Side-chain requirements for a nanobody against GrlR

The site considered here on GrlR, a negative regulator of type III secretion from Hyphomicrobium, poses a problem of mixed chemistry. Charged arginine and glutamate side chains lie near strands bearing alanine, leucine and tyrosine. A binder must cover nonpolar surface while compensating any polar groups that it shields from water.

The target sequence is MLEDGLYGLRFVATDGDEPGASGGLAVLRSGTVLGSDPLGAVFTGTYEYDDGRELNRVRLRLDVPPDGVLVNGYAAGPHGATLHIAGAFPRASVDSAAYLQVAGSPISVEIRYLGPLPN

The starting nanobody (VHH) sequence is EVQLVESGGGVVQPGGSLRLSCAASGFISRVDILSWVRQAPGKGPEWVSSILIGDGYRLYADSVKGRFTISRDNSKNTLYLQMNSLRPEDTALYYCAKEDGWEPGGFDYSSQGTLVTVSS

Co-folded model of the target and the binder:
């Protein structure tokens, strides 16, 4: 299961002719997620571990700033957008990759544990 | 729309083997999870095994680890369950199911099921 901590993220588009990439950071604490990318998109939500199936499950809200564009080509337009993200991945995908659906298209998210949170 | 059709069930002696197949039609995405689920008479559904479409990672219930192997033929969109060293306790209706990770334990689609009977 995912531990509380700071995580580095790399978002990689899995569809289309030319895949894009972007970075990000996330804080995981007590079942909640807060994170962002360098262009100002913010994601918030929950993570939980499904013991019976040994899967981490995430459910996130992604707020994309005005005129923001995601790695999969989604463009938020002049007012920005709120999107919903869900995914499931095994514990072995920590320090590897997970697949999350964003705006109807899958994005690969490389997840790297960076360290524990301060007290 | 996704449709799942399974086959390969039957009667086998303890210690025997069977291979189940599940043909999927329709769109399967990298975020999807394909699973085998079984239900013994008079009991609730029991998850058996899953494969994550995106990276091919495979998961097994403790009761079948080392005996069952899940696999997938990407070109034919077909899911398999190789069942070895079968026991009477493996007797159940086996079906395949798909979920997209949005709802825990919430299968979008499932097949009707194929009966596996392990008895002498």
């Amino acid at each position: 299961m995912l531990e509380d901590g700071l995580y580095g993220l790399r978002f990689v588009a899995t569809d289309g002719d030319e895949p894009g990439a972007s970075g990000g950071l996330a804080v995981l604490r007590s079942g909640t997620v807060l994170g962002s990318d360098p262009l100002g998109a913010v994601f918030t939500g929950t993570y939980e571990y499904d013991d019976g199936r040994e899967l981490n499950r995430v459910r996130l809200r992604l707020d994309v700033p005005p005129d923001g564009v995601l790695v999969n080509g989604y463009a938020a337009g002049p007012h920005g957008a709120t999107l919903h993200i869900a995914g499931a991945f095994p514990r072995a995908s920590v320090d590897s990759a997970a697949y999350l659906q964003v705006a109807g298209s899958p994005i690969s998210v490389e997840i790297r544990y960076l360290g524990p949170l301060p007290n | 729309e996704v449709q799942l059709v399974e086959s390969g069930g039957g009667v086998v002696q303890p210690g025997g083997s069977l291979r189940l197949s599940c043909a999927a039609s329709g769109f399967i995405s990298r975020v999807d999870i394909l699973s085998w689920v079984r239900q013994a008479p008079g009991k609730g559904p029991e998850w058996v095994s899953s494969i994550l479409i995106g990276d091919g990672y495979r998961l097994y219930a403790d009761s079948v680890k080392g005996r069952f192997t899940i696999s997938r033929d990407n070109s034919k969109n077909t899911l398999y369950l190789q069942m070895n060293s079968l026991r009477p306790e493996d007797t159940a209706l086996y079906y395949c199911a798909k979920e997209d990770g949005w709802e825990p334990g919430g299968f979008d689609y499932s097949s009707q099921g194929t009966l596996v009977t392990v008895s002498s």

All structures and binding outcomes here are computed rather than measured. Residues are numbered sequentially along each chain, not by an antibody scheme. Every mutation is in the binder, and each round starts from the best design so far.

1. W102->F and E103->I replace a tryptophan resting on target H84, I85 and A86 and a glutamate paired with target R59. At first glance, the prediction is that they hurt binding. No reliable pose emerges; losing the salt bridge, part of the ring surface, or both may be responsible.

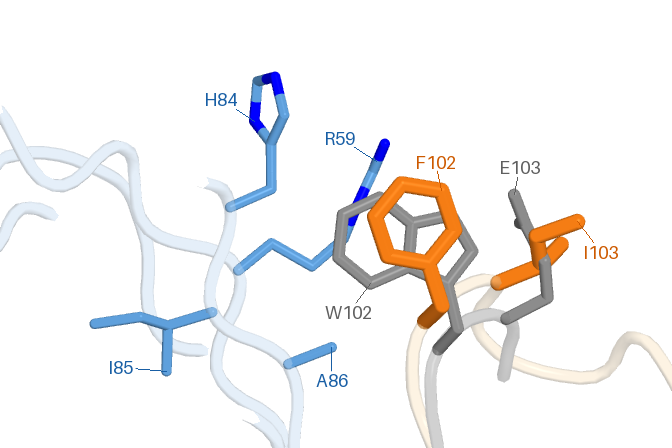
W102->F and E103->I are shown near target R59, H84, I85 and A86, with old side chains gray, new ones orange and target residues blue. Throughout, dashed lines are the polar contacts of just the one model drawn; the text goes by what most predictions agree on, which may be fewer bonds.

2. V31->Y alters a contact with target Y99, L100, Q101 and P106, while G105->I replaces a glycine grazing target R53 and R57. Predicted binding is far worse than that of the starting design. The binder cannot be placed with confidence, perhaps because one or both larger side chains lack room.

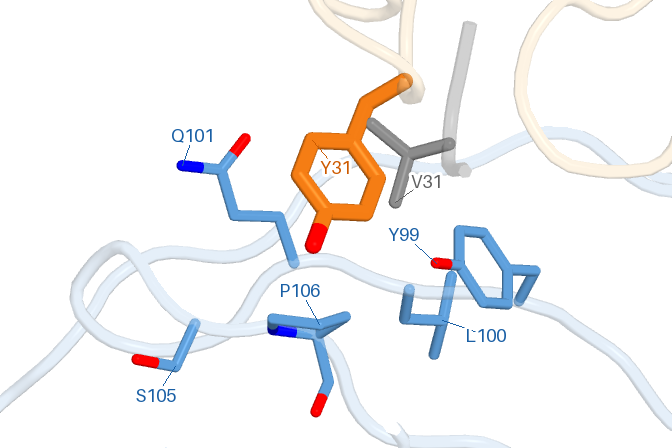
V31->Y is shown with target Y99, L100, Q101 and P106.

3. G54->Y changes a glycine whose backbone hydrogen-bonds to target Y99, and E103->V changes the partner of target R59. Against the starting design, the variant loses heavily on predicted affinity. Its pose is uncertain, with crowding and the missing charge both plausible causes.

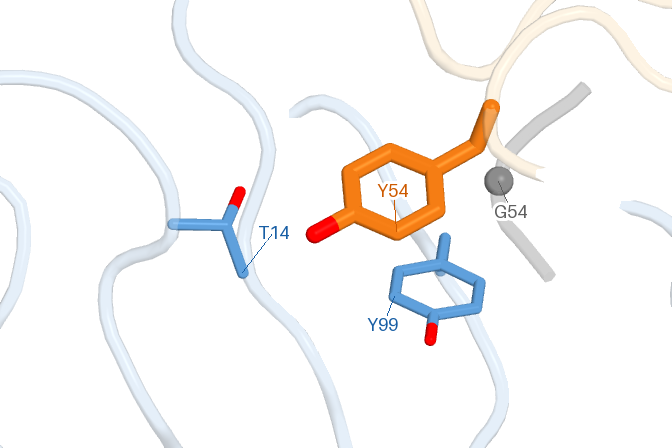
G54->Y is shown with target T14 and Y99.

4. G54->P replaces the same glycine, and E99->D shortens the acid bridging target R53 and R57. The pair seems not to matter for modelled binding and is not kept. Binder D99 retains both salt bridges and P54 lies against target Y99 in place of the hydrogen bond, while other contacts come and go. Conserving the charge probably helps preserve the interface.

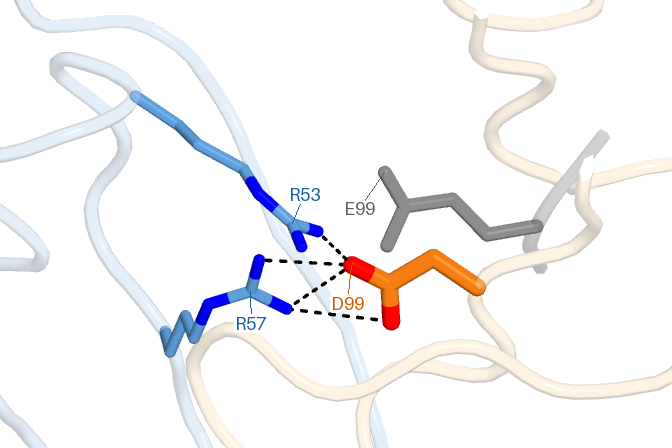
E99->D is shown with target R53 and R57.

5. R30->F alters a residue lying against target T14, Y99 and P106, and L59->Y alters one touching target L55. If tested, this variant is expected to come out far behind the starting design. No dependable complex is predicted, so a poor fit of at least one new ring is only a conjecture.

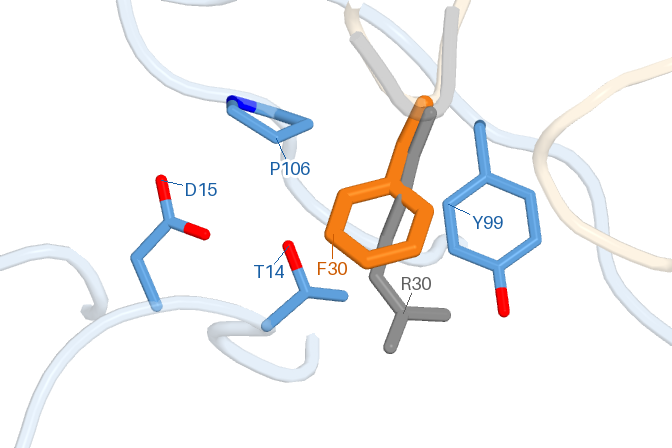
R30->F, laid onto the earlier design's pose, is shown with target T14, D15, Y99 and P106.

6. E99->F replaces the partner of target R53 and R57, while W102->E replaces the ring on target H84, I85 and A86. In brief, the modelled effect on binding is severely harmful. The pose is unresolved, plausibly because the arginines lose a counter-charge while an acid arrives at a largely nonpolar patch.

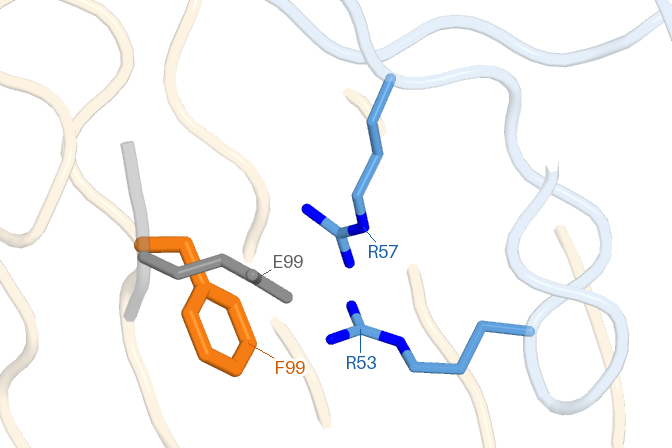
E99->F, laid onto the earlier design's pose, is shown with target R53 and R57.

7. V31->A trims the side chain on target Y99, L100, Q101 and P106, and D55->E lengthens an acid that skims target S93, A97 and Y99. Predicted binding is better than that of the starting design, and both mutations are carried forward. Binder A31 gives up only target P106, while E55 meets target A98 and Y99 and hydrogen-bonds to the latter's backbone. Binder R30 also gains a salt bridge with target D15. Longer reach at 55 and less bulk at 31 may together improve the fit along this strand.

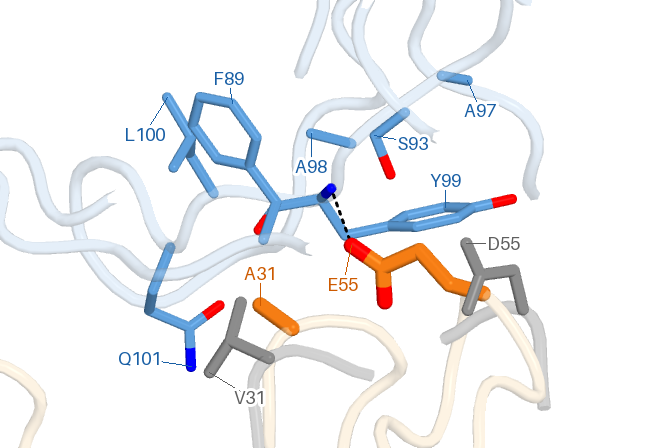
V31->A and D55->E are shown with target S93 and A97 through Q101.

8. S29->Q changes a contact with target P106, and R30->H replaces an arginine now bonded to target T14 and D15 and resting on Y99. Against the best design so far, the variant ties on predicted affinity and is set aside. The pose shifts: binder H30 and G54 engage target Q101, and binder L52 and E55 reach target A88, but Q29 and A31 lose their contacts. The gains and losses appear to cancel.

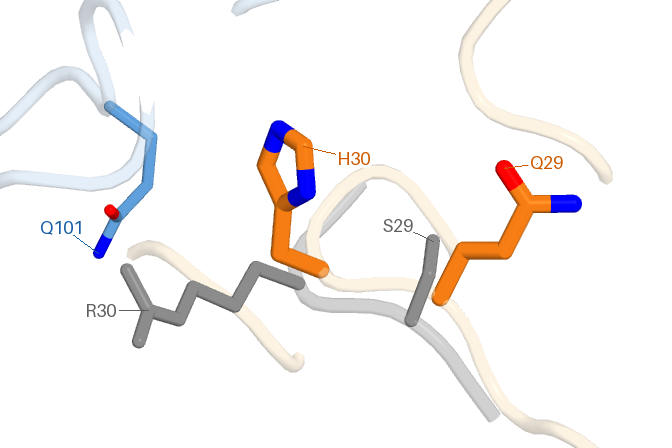
S29->Q and R30->H are shown with target Q101, with the old binder laid onto the new pose.

9. R30->Y replaces that arginine at target T14, D15 and Y99, while L59->S replaces the leucine on target L55. The computed verdict is that binding hardly changes, so neither is kept. Binder Y30 stays on target Y99, S59 meets target R53, and Y57 gains a hydrogen bond to target E54. These may offset the lost contacts, and a ring at 30 is evidently tolerable here.

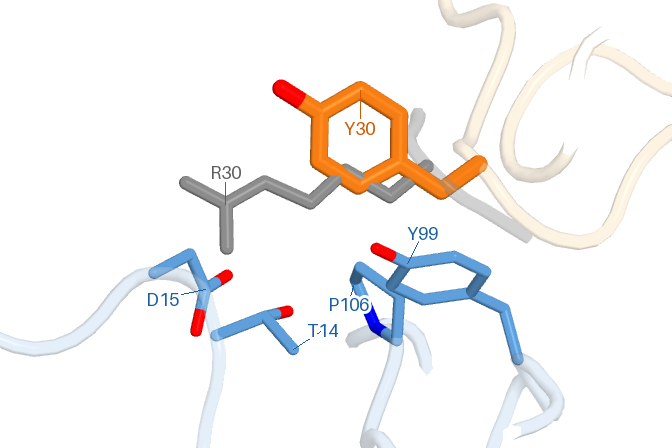
R30->Y is shown with target T14, D15, Y99 and P106.

10. L52->W and L59->G change leucines touching target P90 and L55, respectively. If tested, the variant is expected to finish level with the best design so far, which stays unchanged. Binder G59 makes no lasting contact, but W52 covers both target residues and hydrogen-bonds to the backbone of target A88, possibly compensating.

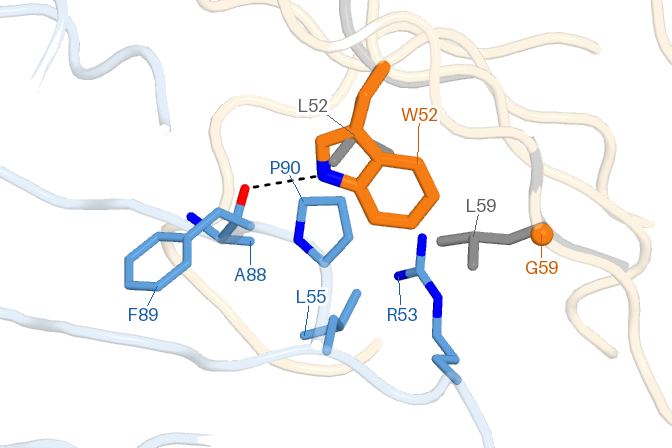
L52->W and L59->G are shown with target L55, A88 and P90.

11. S29->P and L52->G replace residues resting on target P106 and P90, respectively. The prediction suggests that they hurt binding badly. No credible pose is found; glycine may leave a nonpolar gap, or proline may distort its loop.

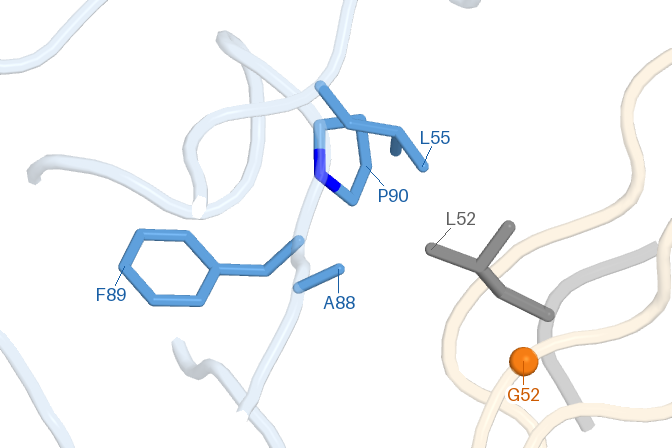
L52->G is shown with target L55, A88, F89 and P90.

12. E55->V changes the acid on target A98 and Y99, and E99->W changes the acid paired with target R53. Computed binding is far worse than that of the best design so far. The binder's placement is uncertain, but neither new side chain can do the work of a carboxylate, which may explain the loss.

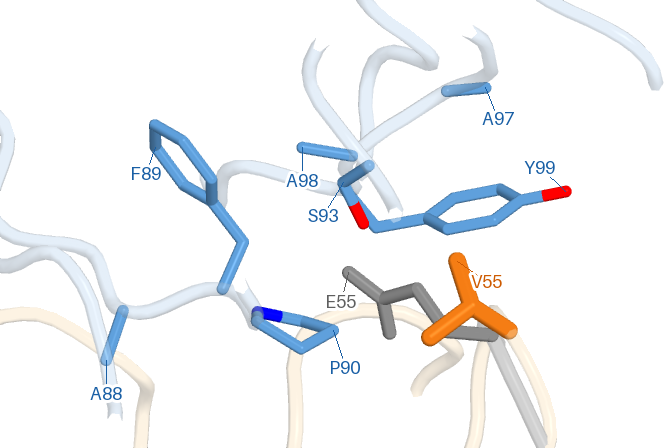
E55->V, laid onto the earlier design's pose, is shown with target P90, S93, A98 and Y99.

13. Y57->R and L59->F alter contacts with target P90 and L55, respectively. Against the best design so far, the variant loses greatly on predicted affinity and has no trustworthy pose. Together with round 5, this suggests that rings fit poorly at binder position 59, although the added positive charge could also be responsible.

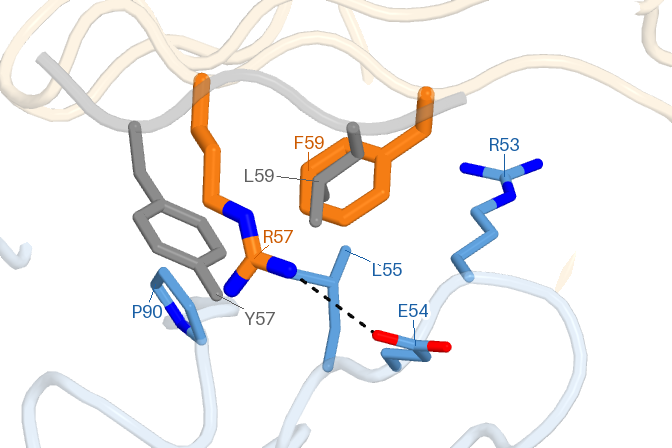
Y57->R and L59->F are shown with target R53, E54, L55 and P90.

14. A31->Y replaces the alanine on target Y99, L100 and Q101, while G54->D replaces a glycine now just brushing target Y99. The modelled verdict is serious harm to binding. The complex is again unresolved. As in round 2, tyrosine at 31 may be too large, though neither round isolates it.

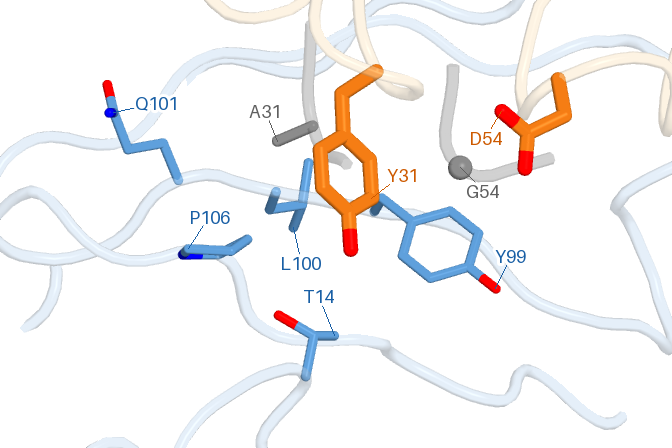
A31->Y and G54->D are shown with target Y99, L100, Q101 and P106.

15. G101->L adds a side chain where glycine grazes target A86 and G87, and W102->Y changes the ring on target R59, H84, I85 and A86. If tested, this variant is expected to come out far ahead of the best design so far, and both mutations are carried forward. Binder L101 covers target A86. Binder Y102 still lies along target H84 to A86, hydrogen-bonds to the H84 backbone, and bonds through its own backbone to target R59, which binder P104 now touches. Added nonpolar burial and hydrogen bonding probably both contribute.

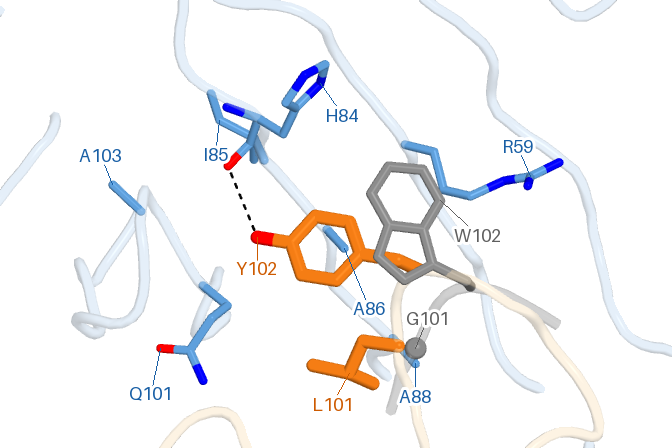
G101->L and W102->Y are shown with target R59, H84, I85 and A86.

16. A31->V enlarges the residue on target Y99, L100 and Q101, while S50->T changes one scarcely reaching target R53. On a first reading, the prediction is a large loss of binding. Binder V31 regains target P106 and T50 remains marginal, but the backbone bond from binder Y102 to target R59 disappears. Extra bulk may disturb the fit, although these modest changes do not explain so large a drop.

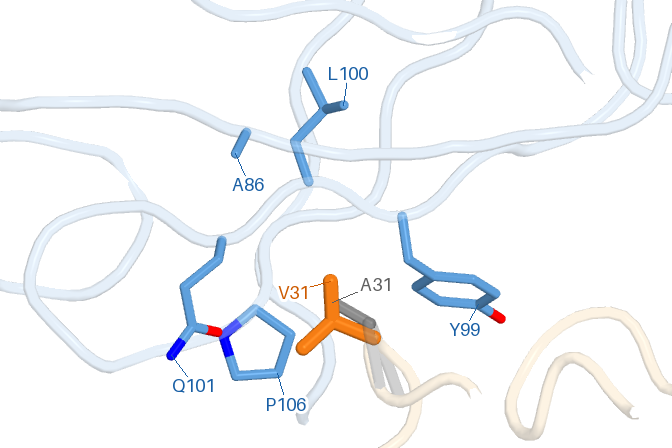
A31->V is shown with target Y99, L100, Q101 and P106.

17. Y57->H and L101->F change residues on target P90 and A86, respectively. Predicted binding is worse than that of the best design so far. Binder H57 keeps its contact, and F101 spreads over target A86, G87, A88 and Q101. However, binder Y102 loses target I85 and P104 loses target R57, suggesting that the larger ring displaces its own loop.

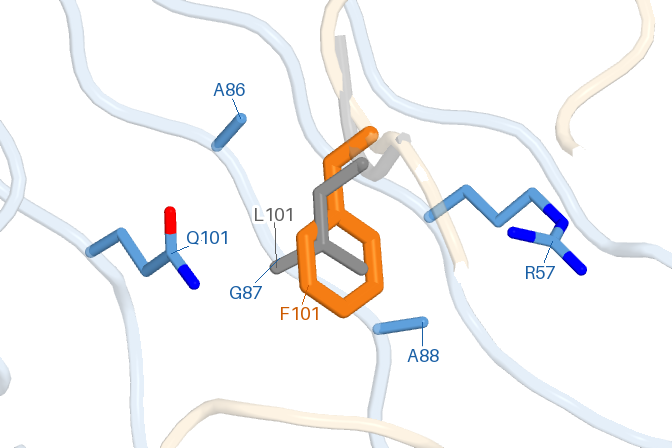
L101->F is shown with target R57, A86, G87, A88 and Q101.

18. R30->L replaces an arginine now touching only target Y99, and F107->Y modifies a ring with no consistent target contact. Against the best design so far, the variant wins on predicted affinity, and both mutations are kept. Binder L30 lies against target T14, Y99 and P106, Y107 hydrogen-bonds to target R53, and Y57 regains target A92. The nonpolar packing, the new hydroxyl, or both may account for the gain.

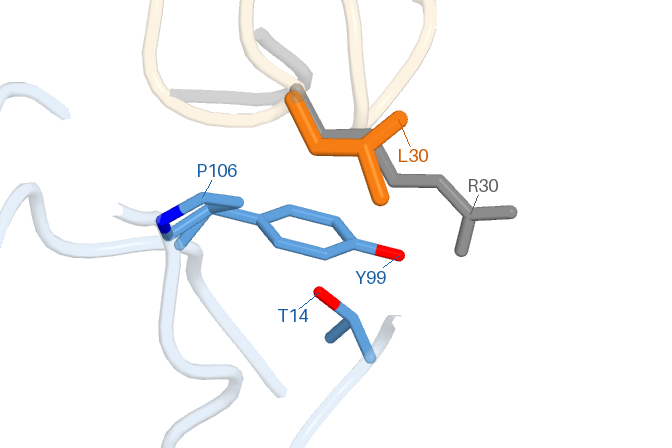
R30->L is shown with target T14, Y99 and P106.

The best design overall comes from round 18 and carries R30->L, A31 from V31->A, D55->E, G101->L, W102->Y and F107->Y. It is predicted to bind far better than the starting nanobody, with a confidently modelled interface.

Its sequence is EVQLVESGGGVVQPGGSLRLSCAASGFISLADILSWVRQAPGKGPEWVSSILIGEGYRLYADSVKGRFTISRDNSKNTLYLQMNSLRPEDTALYYCAKEDLYEPGGYDYSSQGTLVTVSS

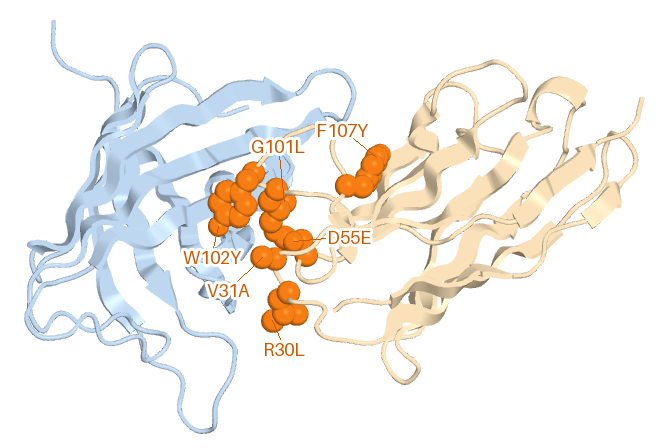
The whole final complex is shown with the target pale blue, the binder pale orange and side chains that differ from the start as orange spheres.

The predictions favor a binder that pairs with the target's arginines and covers its strands with side chains of closely matched size, although paired mutations leave individual contributions uncertain. Target R53 and R57 suit an acid at binder position 99, with binder Y107 adding a hydrogen bond to R53. Target H84 to A86 suits leucine at binder 101 and tyrosine at 102. Around target Y99, the preferred binder combination is leucine at 30, a small alanine at 31, and glutamate at 55, long enough to reach the target backbone. Binder L52, Y57 and L59 supply nonpolar cover for target L55, P90 and A92, though smaller residues at 59 are tolerated alongside new contacts nearby.

The predictions disfavor variants with more bulk at binder position 31, aromatic rings at 59, 99 or 101, tyrosine or aspartate at 54, or glycine at 52. Variants that exchange the acids at 55, 99 or 103 for nonpolar residues also fare poorly, even though E103 is not among the final contacts. Across this site, a side chain that preserves its neighbors' interactions appears more useful than one that merely touches more of the target.